# A nanobody against Aciduliprofundum Gar1

The target is Gar1, a component of the H/ACA RNA-protein complex, from Aciduliprofundum.

Target sequence: MKSISSIVKSVKGNVVCIEGNYIIARAKVKRSGQKVYTPSGKYVGRVVRVFGPVEAPYIKVKVERKWGRKVSEIVVRGDRNGRKR

Starting nanobody, numbered sequentially along the chain: EVQLVESGGGLVQAGGSLRLSCAASGFTIKNDTGYWYRQAPGKEREWVAAITKNGKLYYADSVKGRFTISRDNSKNTVYLQMNSLKPEDTAVYYCNVLHDASSDYYDNYWGQGTQVTVSS

In silico complex, binder last:
């Protein structure tokens, strides 16, 4: 087996609320620091906190790119996005 | 085995055009969103365009009006038509598909990239 399996999964996030510069969403994310995007691929910000029940966690996302539209869904991508060389 | 294979890159003069193709195998893309990203030397990978399963199109501001993303589900392929190319468009272009795997996750597939070089 020479091909790398799809070892990087992107997590679906459902936005619960937006407060100031933060998004709270339901998403099965285990670690903070991951980059967050809209489903269209636009950058939003980063996960700064994972909290709540282990089997149904919430994430807090610090918004680094403001926009004036409602956001109902987000995509949390793996750390490999944004790796520098 | 899943693969995304980009083709169509190359060297082109500023003002020229290129058409990139991204052929998927090992899964069917018709119900997935297709993406193009690019990465110039020393820069972070950046989003370029997206096409949803329903045909909605999205573009980065830097490419609007010049680039067109499209898909042909019968060929399991996503395309990027790049017109009015500028030296700033020089980058490795990556195809990306978020394959709908479950209620919580996408399988995140990436191609190997194809080099686009735009000379002045």
């Amino acid at each position: 087996m020479k091909s790398i399996s799809s070892i990087v999964k992107s997590v679906k996030g459902n936005v619960v609320c937006i407060e100031g510069n933060y998004i709270i969403a339901r998403a099965k994310v285990k670690r903070s620091g991951q980059k967050v995007y809209t489903p269209s691929g636009k950058y939003v910000g980063r996960v700064v906190r994972v909290f709540g029940p282990v089997e149904a966690p919430y994430i807090k996302v610090k918004v680094e790119r403001k926009w004036g539209r409602k956001v109902s869904e987000i995509v949390v991508r793996g750390d490999r996005n944004g790796r520098k060389r | 085995e899943v693969q995304l294979v980009e083709s169509g890159g190359g060297l082109v003069q500023a003002g020229g055009s290129l058409r990139l193709s991204c052929a998927a195998s090992g899964f069917t893309i018709k119900n997935d969103t297709g993406y193009w990203y690019r990465q110039a030397p020393g820069k972070e990978r950046e989003w370029v365009a997206a096409i949803t399963k329903n045909g909605k199109l999205y573009y980065a501001d830097s490419v609007k009006g010049r680039f067109t993303i499209s898909r042909d589900n019968s060929k399991n392929t996503v395309y990027l038509q790049m017109n009015s190319l500028k030296p700033e468009d020089t980058a490795v272009y990556y195809c990306n598909v978020l394959h709908d795997a479950s209620s919580d996750y996408y399988d995140n597939y990436w191609g190997q990239g194809t080099q686009v070089t735009v000379s002045s």

Every structure and effect on binding described here is a computer prediction, not a measurement.

## CDR3 along the lysine-rich strand

The first design makes the replacement Y105R in CDR3, where the nanobody's Tyr105 rests against Gar1 Lys9 and Val11. It is predicted to bind much more weakly than the start, which remains the working design. No reliable pose emerges, though an arginine might plausibly be repelled by the target's nearby lysines.

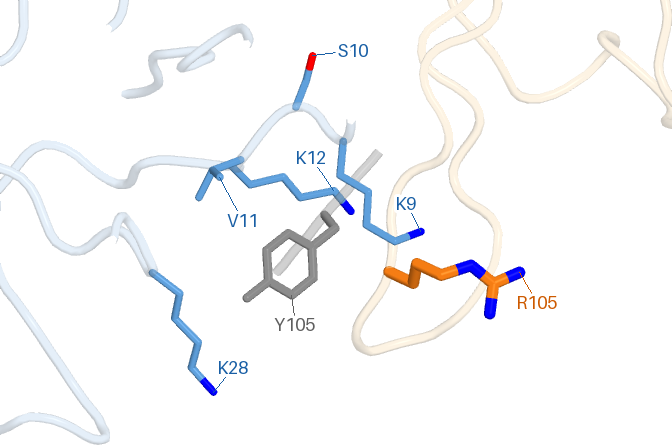
Y105R laid onto the earlier pose, with the old side chain gray, the new one orange, and Gar1 Lys9, Val11 and Lys28 blue. Throughout, dashed lines are the polar contacts of just the one model drawn; the text follows the consensus of the predictions, so the two can differ.

Y105T puts a small, neutral side chain in place of the same tyrosine. This design is expected to be a weaker binder and is set aside. Its placement is uncertain, but added charge cannot explain this loss, so the tyrosine's broad packing surface probably matters.

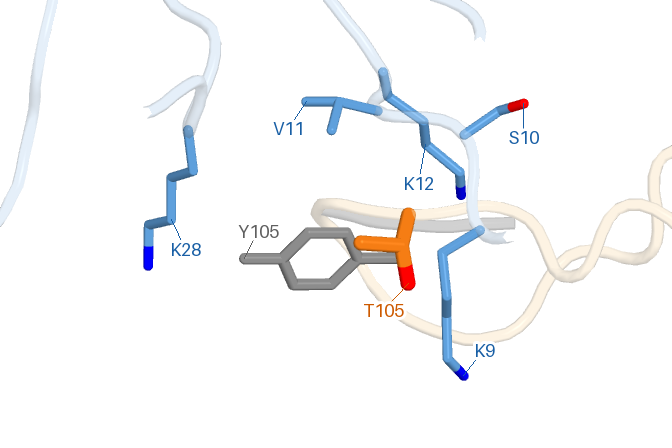
Y105T beside Gar1 Lys9, Val11 and Lys28.

Y35W/D100N/Y105L changes Tyr105 along with two other residues. Tyr35 in CDR1 hydrogen-bonds to the backbone of Gar1 Pro39 and lies against Ser40 and Gly41, while Asp100 in CDR3 forms a salt bridge with Gar1 Lys12. Predicted binding is much weaker, and the working design stands. With no dependable pose, the loss cannot be traced to any one replacement.

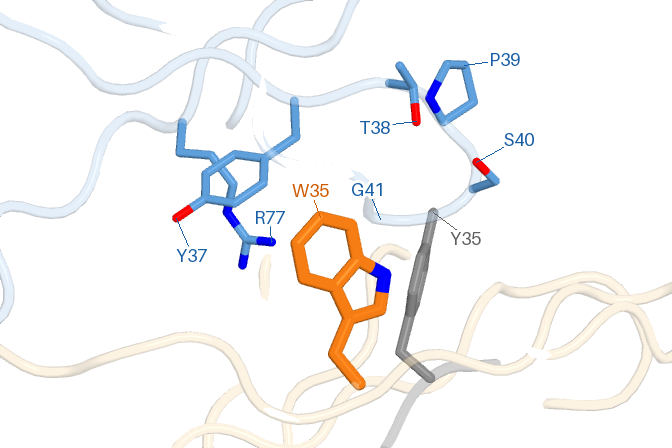
Y35W with Gar1 Pro39, Ser40, Gly41 and Arg77.

S103K/D104E/Y106Q lies wholly in CDR3. Ser103 only grazes Gar1 Lys12, whereas Asp104 pairs backbone to backbone with that lysine and forms a salt bridge with Gar1 Lys28. Tyr106 pairs with the backbone of Gar1 Ser10 and leans on Lys12 and Val75. The design is expected to be a much weaker binder and is dropped. Its contacts are unresolved; extra positive charge and lost aromatic packing are both possible causes.

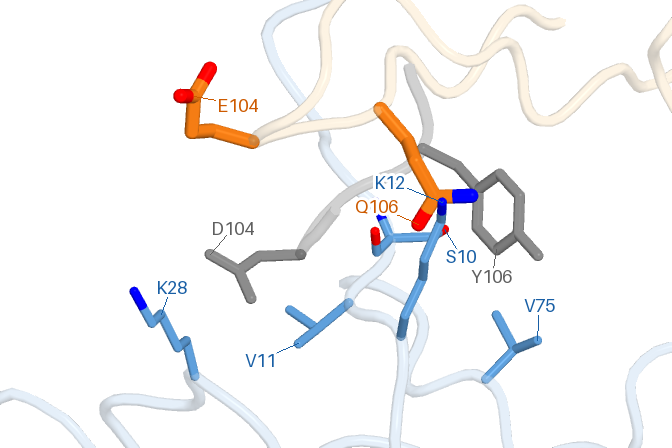
Y106Q and D104E superimposed on the earlier pose, near Gar1 Ser10, Lys12, Lys28 and Val75.

L98T alters the CDR3 leucine that sits against Gar1 Val75 and Arg77. The nanobody is predicted to bind far more weakly, so Leu98 stays. The complex is not modelled with confidence, but threonine may be too short and polar to cover the target's valine.

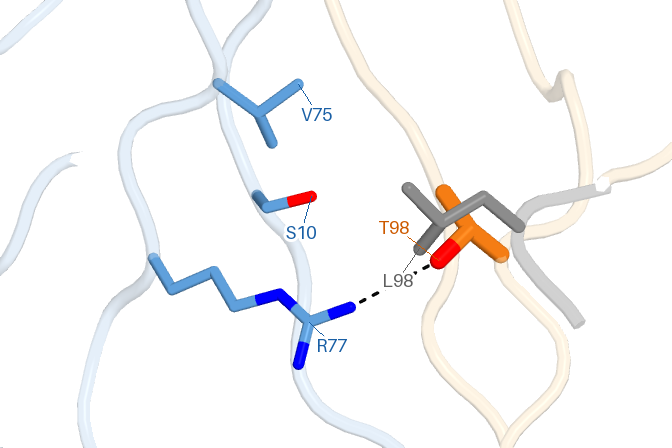
L98T facing Gar1 Ser10, Val75 and Arg77.

Y109H replaces a CDR3 tyrosine that just brushes Gar1 Ser6. It is expected to be a stronger binder and becomes the working design. His109 makes only a glancing contact with Gar1 Ile7, so the contacts do not explain the gain.

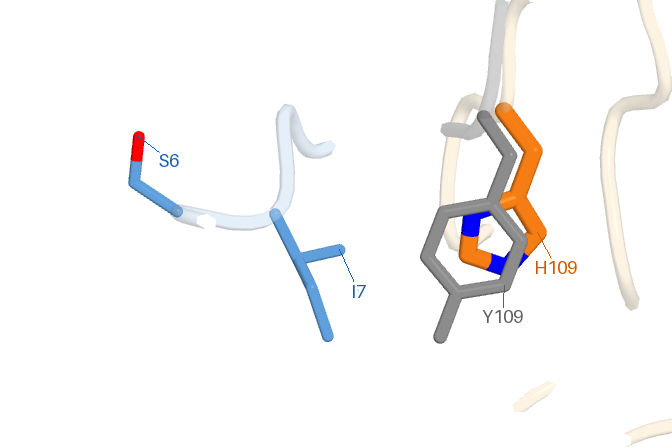
Y109H next to Gar1 Ser6 and Ile7.

D104Q neutralizes Asp104, the backbone partner of Gar1 Lys12 and charge partner of Gar1 Lys28. This design is predicted to bind more weakly than the working design and is not kept. Gln104 preserves the backbone hydrogen bond and still touches Lys28, but the salt bridge is gone, which likely accounts for the loss.

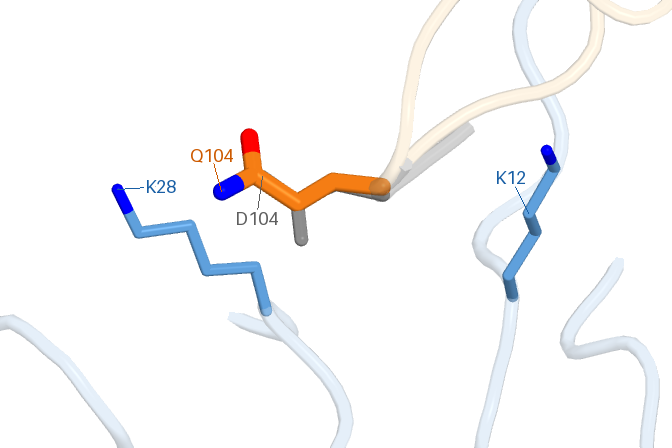
D104Q with Gar1 Lys12 and Lys28.

## CDR2 and the target's Ser40 loop

T52V exchanges a hydroxyl for a methyl group at a CDR2 position with no consistent target contact. The design is predicted to bind more tightly, and Val52 joins His109 in the working design. The valine settles against Gar1 Ser40, and two contacts seen at the start return: nanobody Tyr35 packs against that serine and Trp47 hydrogen-bonds to its backbone. A snugger fit around this loop may outweigh two apparent costs, as nanobody Lys53 approaches the like-charged Gar1 Lys12 and Leu98 loses touch with Gar1 Arg77.

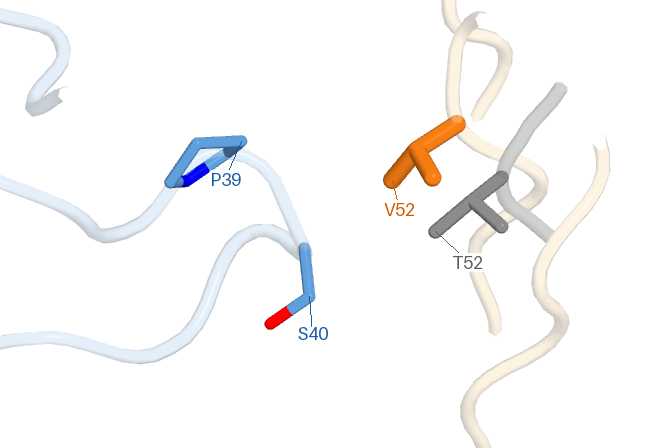
T52V beside Gar1 Pro39 and Ser40.

A50V/Y58F/Y105F enlarges Ala50 and removes the hydroxyl from Tyr58, two CDR2 residues that touch Gar1 Ser40. It also removes the hydroxyl from Tyr105, beside Gar1 Lys9. The result is expected to be a far weaker binder, and none of these replacements is retained. No trustworthy pose is available to distinguish crowding at the serine from the loss of either hydroxyl.

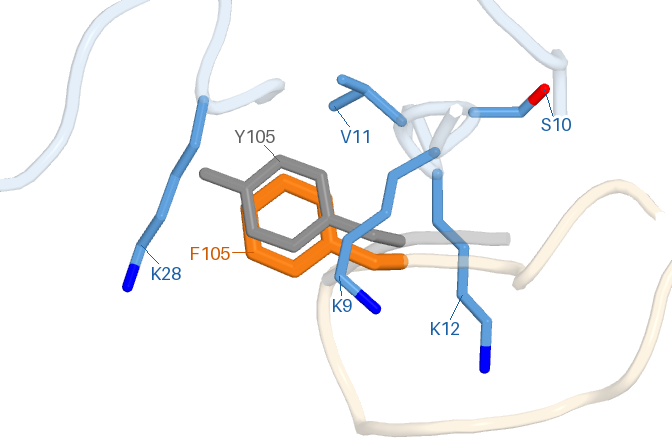
Y105F near Gar1 Lys9, Val11 and Lys28.

## Around the target's Arg77 and Pro39

S103F/D107E/N108D changes three CDR3 residues. In the working design, Ser103 skims Gar1 Lys12, and Asp107 touches Gar1 Ile7 and forms a salt bridge with Lys9. Asn108 pairs with the backbone of Gar1 Val8 and hydrogen-bonds to Ser10 and Arg77. This design is expected to be a stronger binder, and all three replacements are carried forward.

Asp108 keeps the bonds to Val8 and Ser10 and now forms a salt bridge with Arg77, which also regains a hydrogen bond from the nanobody's framework Tyr37. Glu107 stays against Ile7 but loses its salt bridge, Phe103 hardly reaches Lys12, and Tyr105 leaves Gar1 Val11. The new charge pair is a plausible source of the gain, but no design tests it alone.

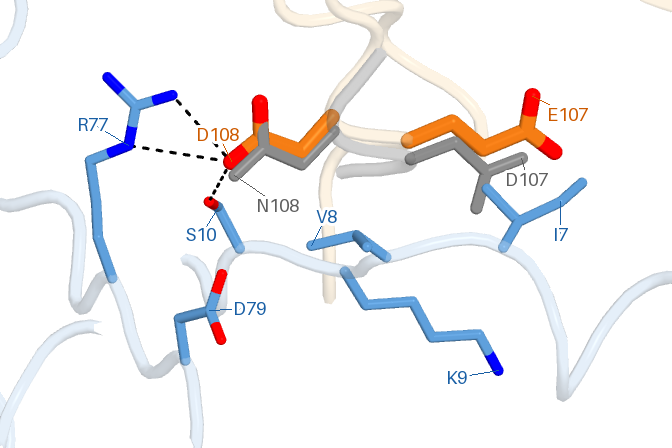
N108D and D107E with Gar1 Ile7, Val8, Lys9, Ser10 and Arg77.

Y35N shortens the CDR1 residue that bonds to the Gar1 Pro39 backbone and covers Ser40 and Gly41. The design is predicted to bind much more weakly, so Tyr35 stays. Asn35 scarcely reaches the loop, and the hydrogen bond disappears. Nanobody Val2, Leu4 and Trp110 pick up contacts with Gar1 Ile7, Ser5 and Ser6, respectively, but these apparently cannot make up for the tyrosine's reach and packing.

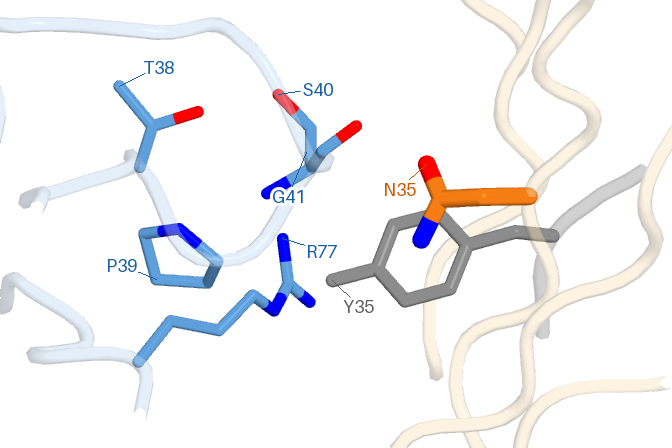
Y35N opposite Gar1 Pro39, Ser40 and Gly41.

## CDR3 around the target's Lys9

V52T/Y105P/D108E restores threonine where Val52 meets Gar1 Ser40, puts proline where Tyr105 meets Gar1 Lys9, and lengthens the aspartate paired with Gar1 Arg77. A much weaker binder is expected, and the working design is unchanged. The pose is uncertain. V52T undoes an earlier gain and proline could distort the neighboring backbone pairing, but their shares are unknown.

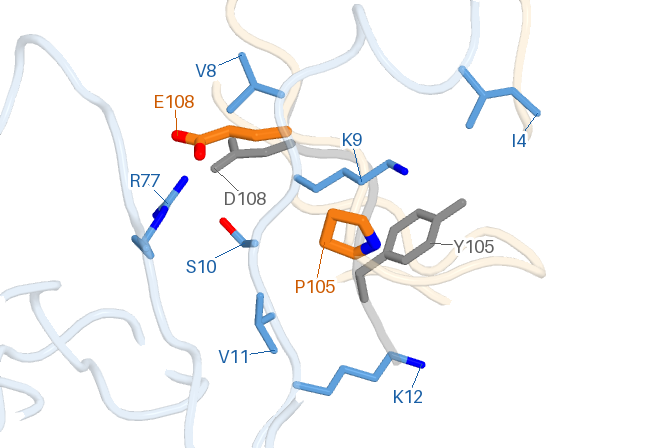
D108E and Y105P overlaid on the earlier pose, with Gar1 Val8, Lys9, Ser10 and Arg77.

S102L/Y105H/Y106G replaces Ser102, whose backbone hydrogen-bonds to Gar1 Lys12, and the two tyrosines that between them cover Gar1 Lys9, Lys12 and Val75. It is predicted to bind far more weakly and is discarded. No clear binding arrangement is found. Glycine could both remove packing and loosen the paired strand, although the other replacements may contribute.

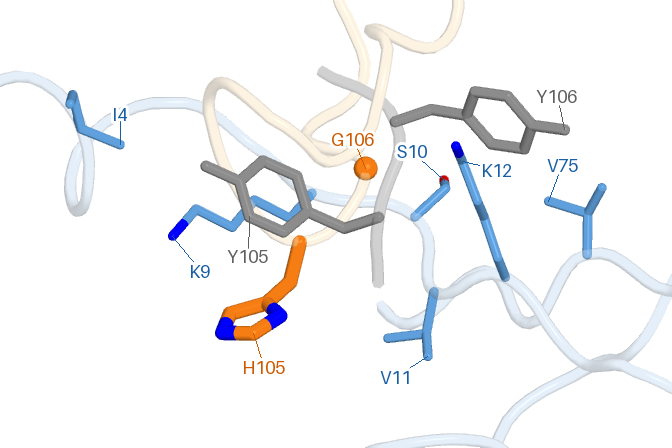
Y106G and Y105H placed on the earlier pose, near Gar1 Lys9, Ser10, Lys12 and Val75.

Y105R is now made in the current working design, where Tyr105 rests on Gar1 Lys9 alone. As before, predicted binding is much weaker, and the tyrosine stays. This time the contacts can be read: Arg105 leaves Lys9 for Gar1 Val11 and Lys28 and hydrogen-bonds to the Lys28 backbone, while nanobody Tyr106 adds packing against Gar1 Ser10. These contacts seem not to repay the loss of the ring and the placement of a positive charge among lysines.

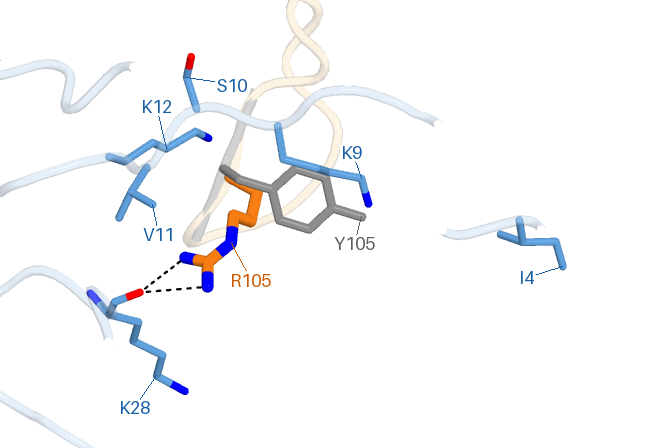
Y105R among Gar1 Lys9, Val11, Lys12 and Lys28.

Y35F/V52I/Y105D removes the hydroxyl from the tyrosine bonded to Gar1 Pro39, enlarges the valine at Gar1 Ser40, and puts an acid in place of the ring on Gar1 Lys9. The design is expected to be a far weaker binder and is not adopted. It cannot be placed reliably, so the cause remains open, but offering Lys9 an opposite charge is not enough in this combination.

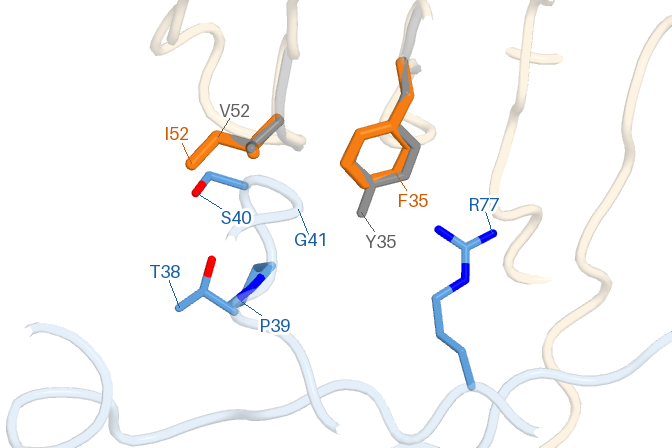
Y35F and V52I mapped onto the earlier pose, beside Gar1 Pro39, Ser40 and Gly41.

E107Y puts an aromatic ring in place of the CDR3 glutamate lying against Gar1 Ile7. It is predicted to bind much more weakly, and Glu107 is retained. Tyr107 touches both Ile7 and Lys9 of Gar1, and Tyr105 recovers its contact with Gar1 Val11, so lost packing is not the explanation. Negative charge may be useful near this basic strand even without a direct salt bridge.

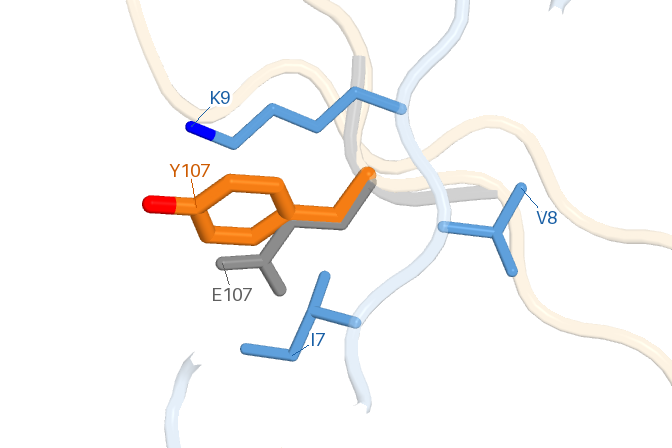
E107Y alongside Gar1 Ile7, Val8 and Lys9.

## The whole interface

The best design carries T52V/S103F/D107E/N108D/Y109H. It is predicted to bind much more tightly than the start, and its interface is modelled with confidence.

Final nanobody: EVQLVESGGGLVQAGGSLRLSCAASGFTIKNDTGYWYRQAPGKEREWVAAIVKNGKLYYADSVKGRFTISRDNSKNTVYLQMNSLKPEDTAVYYCNVLHDASFDYYEDHWGQGTQVTVSS

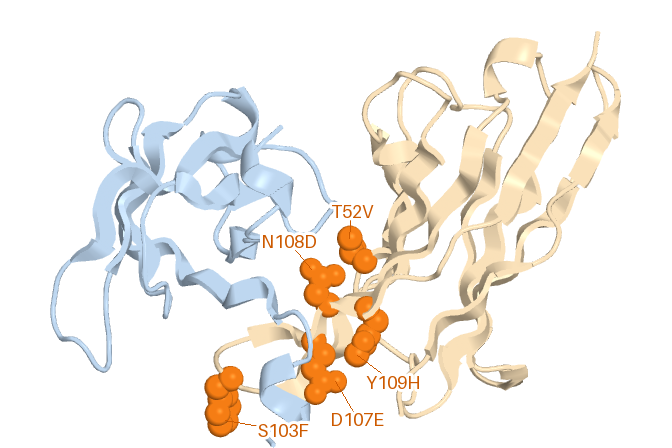
The final complex, with Gar1 pale blue, the nanobody pale orange, and side chains that differ from the start as orange spheres.

The predictions favor a CDR3 that pairs its backbone with Gar1 Val8, Ser10 and Lys12 and brings acidic side chains to this basic surface. Nanobody Asp100, Asp104 and Asp108 meet Gar1 Lys12, Lys28 and Arg77, respectively, and glutamate is preferred to tyrosine at position 107. Among these acids, the favored designs keep large packing residues: Tyr105 on Gar1 Lys9, and Tyr106 and Leu98 on Gar1 Val75. Histidine is preferred to tyrosine at position 109, for no evident structural reason.

At the target's Pro39 to Gly41 loop, the predictions favor a tyrosine at nanobody position 35, long enough to pack and to hydrogen-bond to the backbone. They also favor a small nonpolar valine at 52, which joins Trp47, Ala50 and Tyr58 around Gar1 Ser40.

They disfavor arginine or threonine at 105, removing the charge at 104 or 107, and shrinking Tyr35 or Leu98 to a small polar residue. Replacements of Tyr106 also look unfavorable, though they appear only in combinations. Extra contacts alone are a poor guide, since several designs gain them and are still predicted to bind much more weakly.